# Mutants of a minibinder against ribosomal protein bS16

The target was bacterial small ribosomal subunit protein bS16.

Target sequence: MALKIRLQRHGATHRPFYRMVVTEASARRDGRFVEVLGTYEPQASKPENELSVKLDRVDYWKSVGAKPTDTAASLIRKARREAPAETEA

Starting binder sequence: GPPPDEETPDERENDADMAEFAQGFAEAMAGNPSPGMRRRLLSILQSTHRGFLEERAERRAERAAQ

Predicted complex (target, then binder):
Amino acid sequence: MALKIRLQRHGATHRPFYRMVVTEASARRDGRFVEVLGTYEPQASKPENELSVKLDRVDYWKSVGAKPTDTAASLIRKARREAPAETEA
Amino acid sequence: GPPPDEETPDERENDADMAEFAQGFAEAMAGNPSPGMRRRLLSILQSTHRGFLEERAERRAERAAQ
Repeated sequence: MALKIRLQRHGATHRPFYRMVVTEASARRDGRFVEVLGTYEPQASKPENELSVKLDRVDYWKSVGAKPTDTAASLIRKARREAPAETEA
Repeated sequence: GPPPDEETPDERENDADMAEFAQGFAEAMAGNPSPGMRRRLLSILQSTHRGFLEERAERRAERAAQ
């Protein structure tokens, strides 16, 4: 079973946002996914609301073999860098 | 395995994912966001693209070490 963490583009033409989701590699595209791990809203009103990643859920899915795309991995790394050090505890 | 600098099927998929991400930013810019929002959107795209390249470089380095 191959699991992927990838981005799904949503939103309006001039106001896109993205969901970070876990999917099975064999699953069809069209909203079928196992779990939503976060959202990325580039045009959020507040900068702290632009990227929201459930890092504990990302860690879980990676531990069971889920592979993020390089774009998703970049965003996950960004979310970890922006988290306070105590979040890791 | 394939040479470390040669594009793999996973990398091709990752390029398409990044291209779709970048397309969304181009469309956001076409909506004439405020100057502050425009600067934020550009900063986000640049930092995300840099991180994308870093992830690819790390995976290629891992393949070269195998």

All structures and effects on binding described here were predicted computationally, and none was measured in the laboratory.

(1) Predicted affinity for the target after D10Q was about unchanged. In binder helix 1, D10 had formed a salt bridge with target K67, whereas the neutral glutamine only grazed target K4 and K67. That charge pair therefore appeared dispensable. The starting binder remained the parent sequence, meaning the best design so far, on which each mutant was built and against which it was judged.

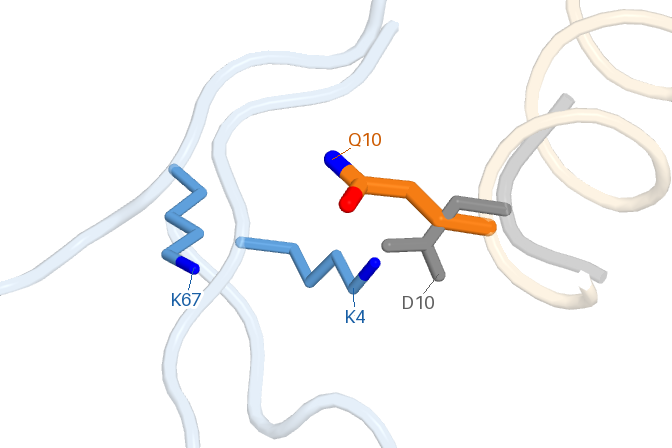
D10Q beside target K4 and K67, with the old side chain in gray, the new one in orange and target residues in blue. The close-ups each come from a single predicted structure, whose polar contacts are dashed; a bond that most other predictions lack is treated as absent in the text.

(2) The D17R mutant was predicted to bind far less strongly. D17, in binder helix 1, had hydrogen-bonded to target T69 and rested against it. The mutant could not be placed reliably on the target, possibly because a long, positive side chain was unwelcome near target K4 and R6. D17 was retained.

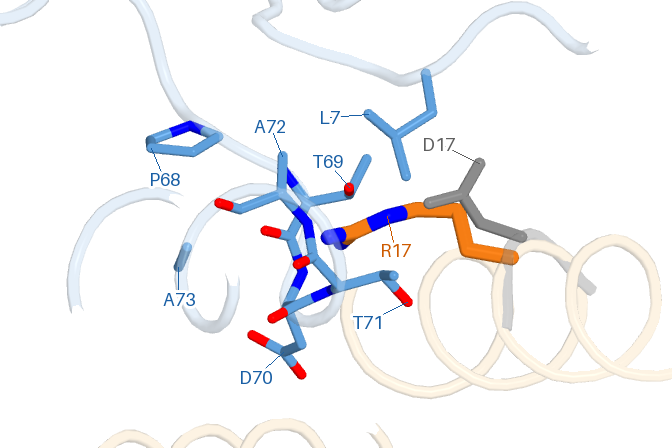
D17R superimposed on the parent pose, with target L7 and P68 through A73.

(3) For E27H+L41R, the predicted outcome was a loss of affinity. E27, in binder helix 1, had paired with target R9, contacted T13 and made a backbone hydrogen bond to H14. L41, in binder helix 2, had lain against target P42 and Q43. No dependable binding mode emerged. Removal of a salt bridge and addition of charge at a packing site were both plausible causes, but this mutant could not separate them. Neither mutation was kept.

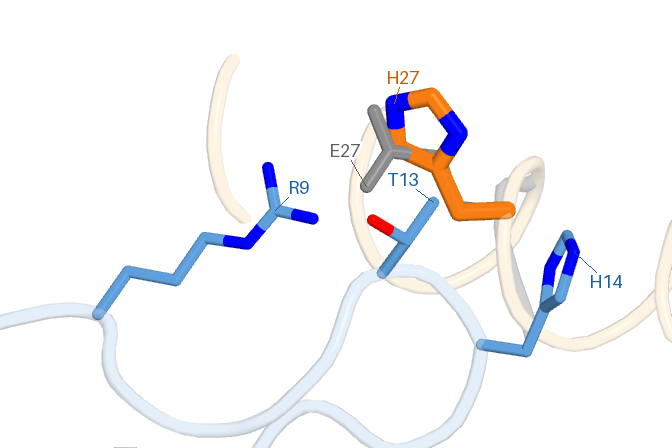
E27H overlaid on the parent pose, with target R9, T13 and H14.

(4) Relative to the parent sequence, R56K made little difference to modelled binding. Arginine and lysine at this position in binder helix 2 both only brushed target D70, so the exchange preserved the charge and had little contact to disturb. R56 was retained.

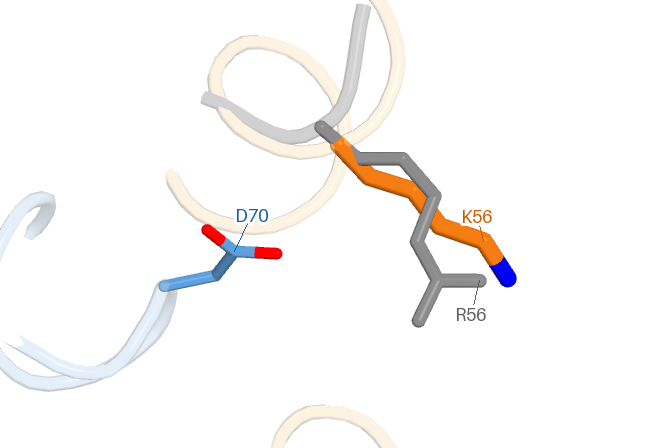
R56K beside target D70.

(5) Computed affinity after T48S was essentially unchanged. T48, in binder helix 2, had made a backbone hydrogen bond to target S74 and leaned on L75, while the smaller serine scarcely reached target Y40 and S74. Elsewhere, binder R56 gained a salt bridge with target D70, and binder I44 lost contact with target E50. These shifts may have offset one another. The mutation was not adopted.

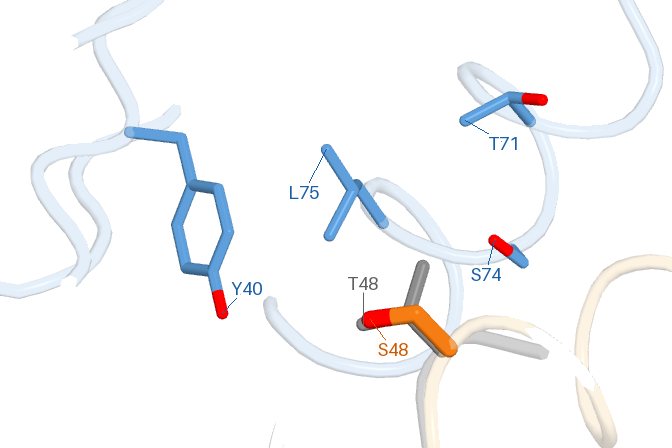
T48S with target Y40, T71, S74 and L75.

(6) The M37L mutant was expected to bind about as strongly as the parent sequence. In binder helix 2, leucine met target Q43 as methionine had, suggesting that either nonpolar side chain sufficed. Binder R59 gained a hydrogen bond to the backbone of target P68, and binder E20 a salt bridge with target R29. Binder L41 and I44 lost their packing against target Q43 and E50, respectively. M37 was retained.

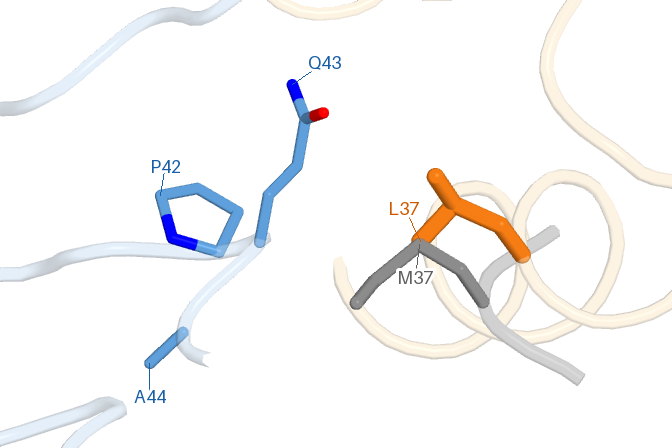
M37L with target P42, Q43 and A44.

(7) For A30Y+T48Y, the predicted outcome was a large loss of affinity. A30, in binder helix 1, had only skimmed target H14, while binder T48 had engaged target S74 and L75. The mutant had no reliable placement. One or both bulky rings may have lacked room, although their effects were not separated. Both mutations were discarded.

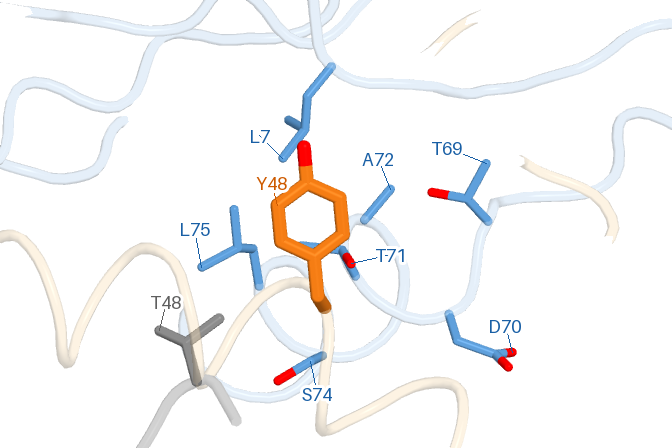
T48Y superimposed on the parent pose, with target residues including L7, T71, S74 and L75.

(8) Compared with the parent sequence, D10E+D17E gave a gain in modelled binding. Both helix 1 mutations lengthened an acidic side chain by one methylene group. Binder E10 kept the salt bridge with target K67. Binder E17 kept the contacts with target T69 and also reached target L7, packing against this strand residue and hydrogen-bonding to its backbone. In addition, binder R56 paired with target D70, and binder R59 bonded to the backbone of target P68. The longer reach of E17 was a plausible explanation, but neither mutation was tested alone. The double mutant became the parent sequence.

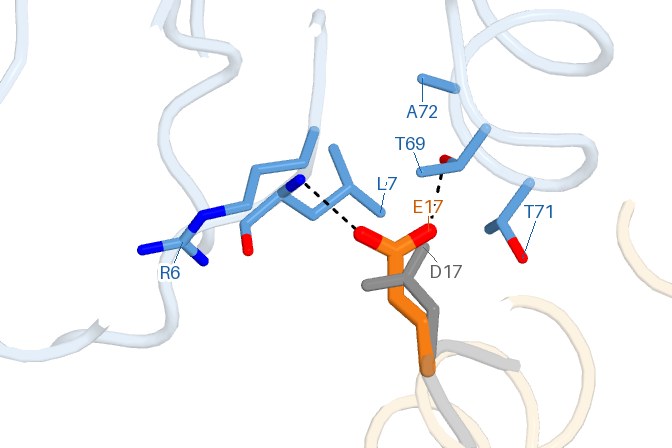
D17E with target R6, L7, T69, T71 and A72.

(9) Predicted affinity after E54A was about the same. E54, in binder helix 2, had formed a salt bridge with target R77, and alanine made no persistent target contact. The bridge may have been redundant, since neighboring binder glutamates also reached R77. E54 was retained.

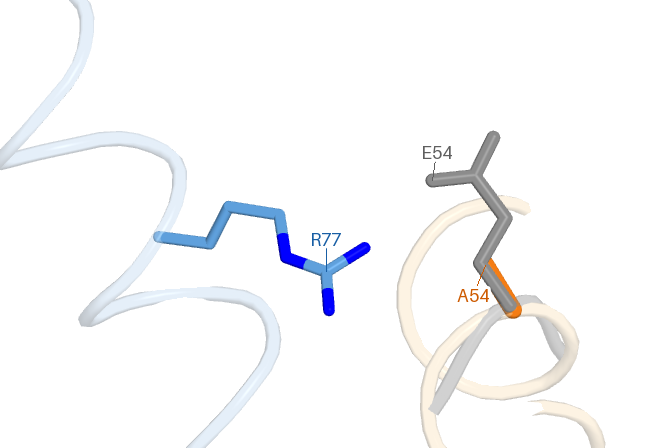
E54A beside target R77.

(10) The E55V mutant was predicted to bind more strongly. In binder helix 2, valine preserved the packing that glutamate had made against target D70 and A73 but gave up its salt bridge with target R77. Binder T48 also picked up contact with target L75. A compact nonpolar group probably suited this site better than a negative charge beside the acidic D70. E55V was carried into the parent sequence.

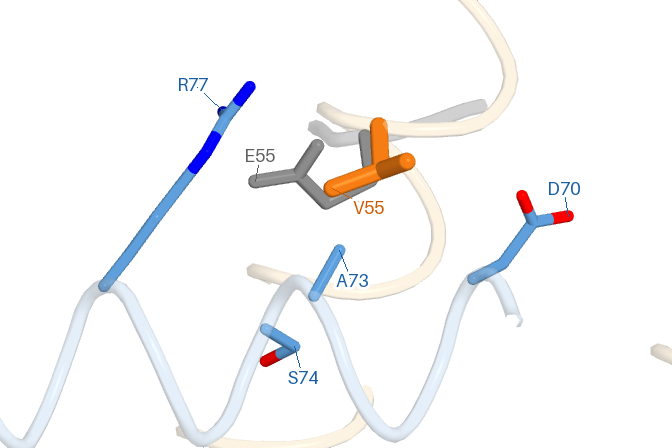
E55V with target D70, A73, S74 and R77.

(11) For L41R alone, the predicted outcome was a loss of affinity. Binder L41 had covered target P42 and Q43, whereas arginine retained only Q43. A new contact between binder F25 and target Y40 apparently did not compensate, suggesting that nonpolar packing against the proline ring mattered. L41 was retained.

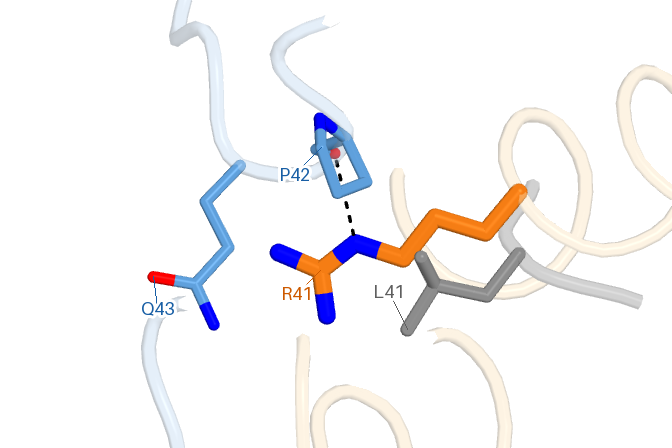
L41R with target P42 and Q43.

(12) Against the parent sequence, E17R produced a large loss in computed binding. Binder E17 had hydrogen-bonded to target T69 and the L7 backbone and packed against both residues. With arginine, no trustworthy complex was obtained. Together with D17R, this suggested that the site favored an acidic hydrogen-bond acceptor over a bulky, positive donor. E17 was retained.

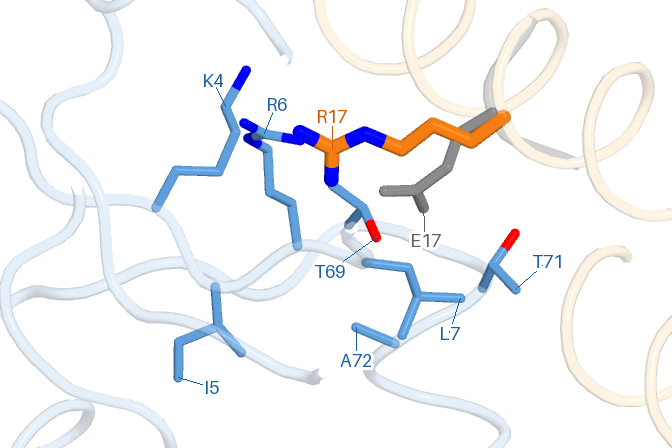
E17R overlaid on the parent pose, with target residues including K4, R6, L7 and T69.

(13) Modelled affinity after E10W was roughly unchanged. Binder E10 had paired with target K67, while tryptophan spread across target K4, K67, P68 and T69. The hydrogen bond from binder N14 to target D70 moved to that residue's backbone. Broader packing seemed to bring no net advantage over the salt bridge, and E10 was retained.

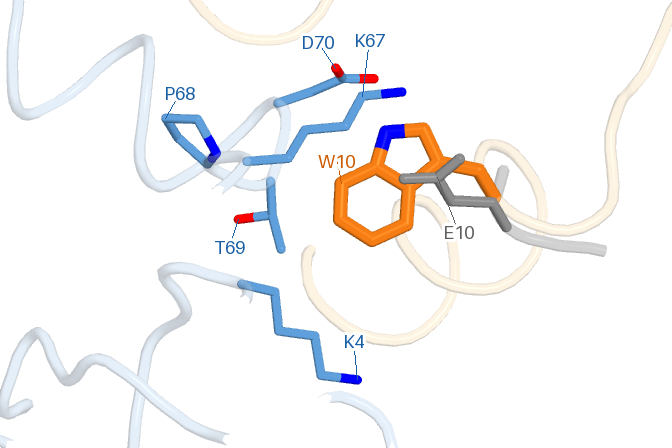
E10W with target K4 and K67 through D70.

(14) The F21L mutant was expected to bind more strongly. F21, in binder helix 1, had sat against target strand residues L7, Y18 and Y40. Leucine kept only the tyrosines, and binder T48 lost its contact with target L75. The contacts did not explain the gain, although a smaller aliphatic group may have fitted more easily against the aromatic rings. F21L joined the parent sequence.

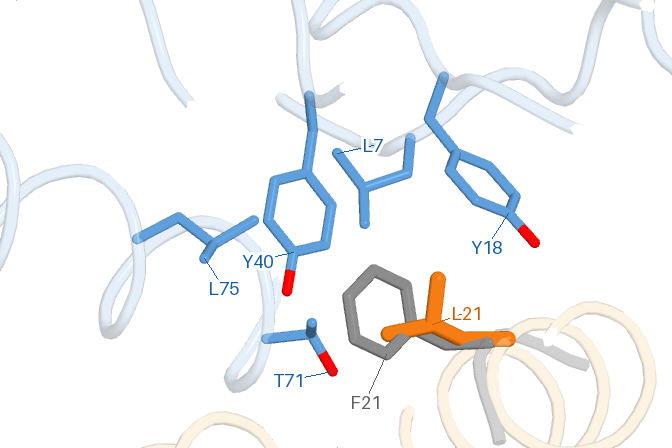
F21L with target L7, Y18, Y40, T71 and L75.

(15) For E13D+M37L, the predicted outcome was no appreciable change in affinity. E13, in binder helix 1, had formed a salt bridge with target K4, but the shorter aspartate held no lasting contact. Binder L37 only grazed target Q43, against which methionine had packed. Both contacts seemed expendable, at least in this combination. Neither mutation was adopted.

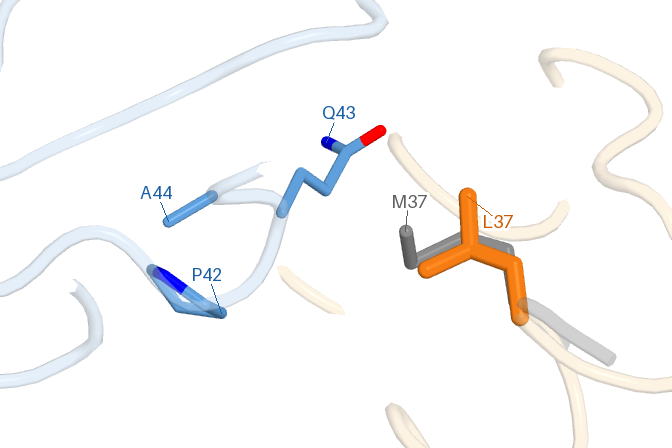
M37L beside target P42, Q43 and A44.

(16) Relative to the parent sequence, R59V caused a large loss in predicted binding. R59, in binder helix 2, had formed a salt bridge with target D70 and a hydrogen bond to the P68 backbone. Valine hardly reached D70, and binder E10 also lost its packing against target K67. The length, charge and hydrogen-bond donors of arginine probably secured this end of the helix. R59 was retained.

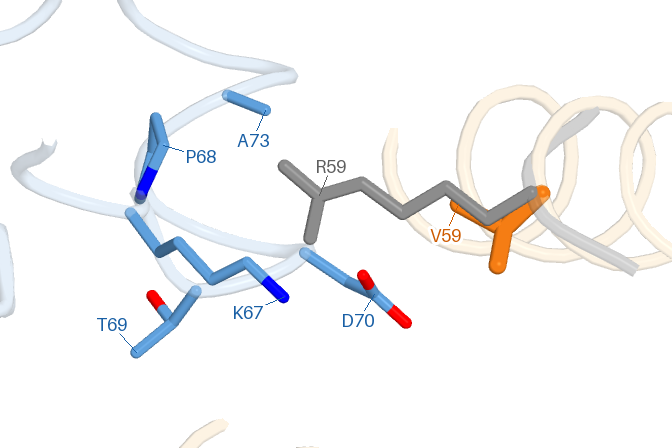
R59V with target K67 through D70 and A73.

The best design overall carried D10E+D17E+F21L+E55V. It was predicted to bind far more strongly than the starting binder, and its interface was modelled with confidence.

Final binder sequence: GPPPDEETPEERENDAEMAELAQGFAEAMAGNPSPGMRRRLLSILQSTHRGFLEVRAERRAERAAQ

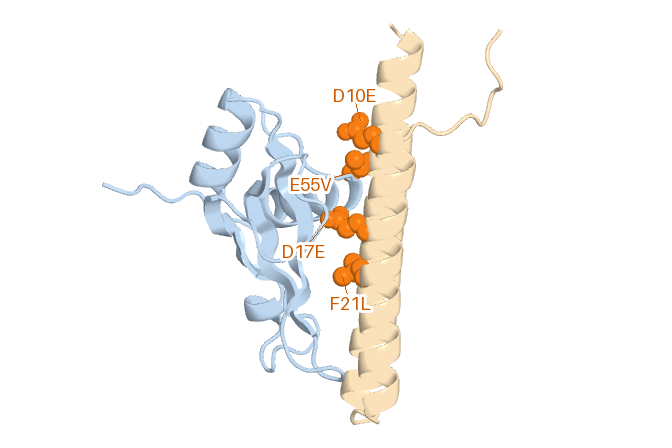
The whole final complex, with the target in pale blue, the binder in pale orange and side chains that differ from the start as orange spheres.

The predictions favored two polar anchors on the binder: an acidic residue at position 17, where glutamate reached target T69 and the L7 backbone, and arginine at 59, facing target D70 and the P68 backbone. They also favored moderately sized nonpolar side chains, with binder L21 against target Y18 and Y40, binder L41 against target P42 and Q43, and binder V55 against target D70, A73 and S74. The final model also paired binder E27 with target R9 and packed binder F25, I44 and F52 against the target, but none of these positions was varied alone.

Binder positions 10, 13, 37, 54 and 56 tolerated the substitutions tried, and position 48 accepted serine, so several salt bridges appeared optional. The predictions disfavored arginine at 17 or 41, valine at 59, and the combinations E27H+L41R and A30Y+T48Y.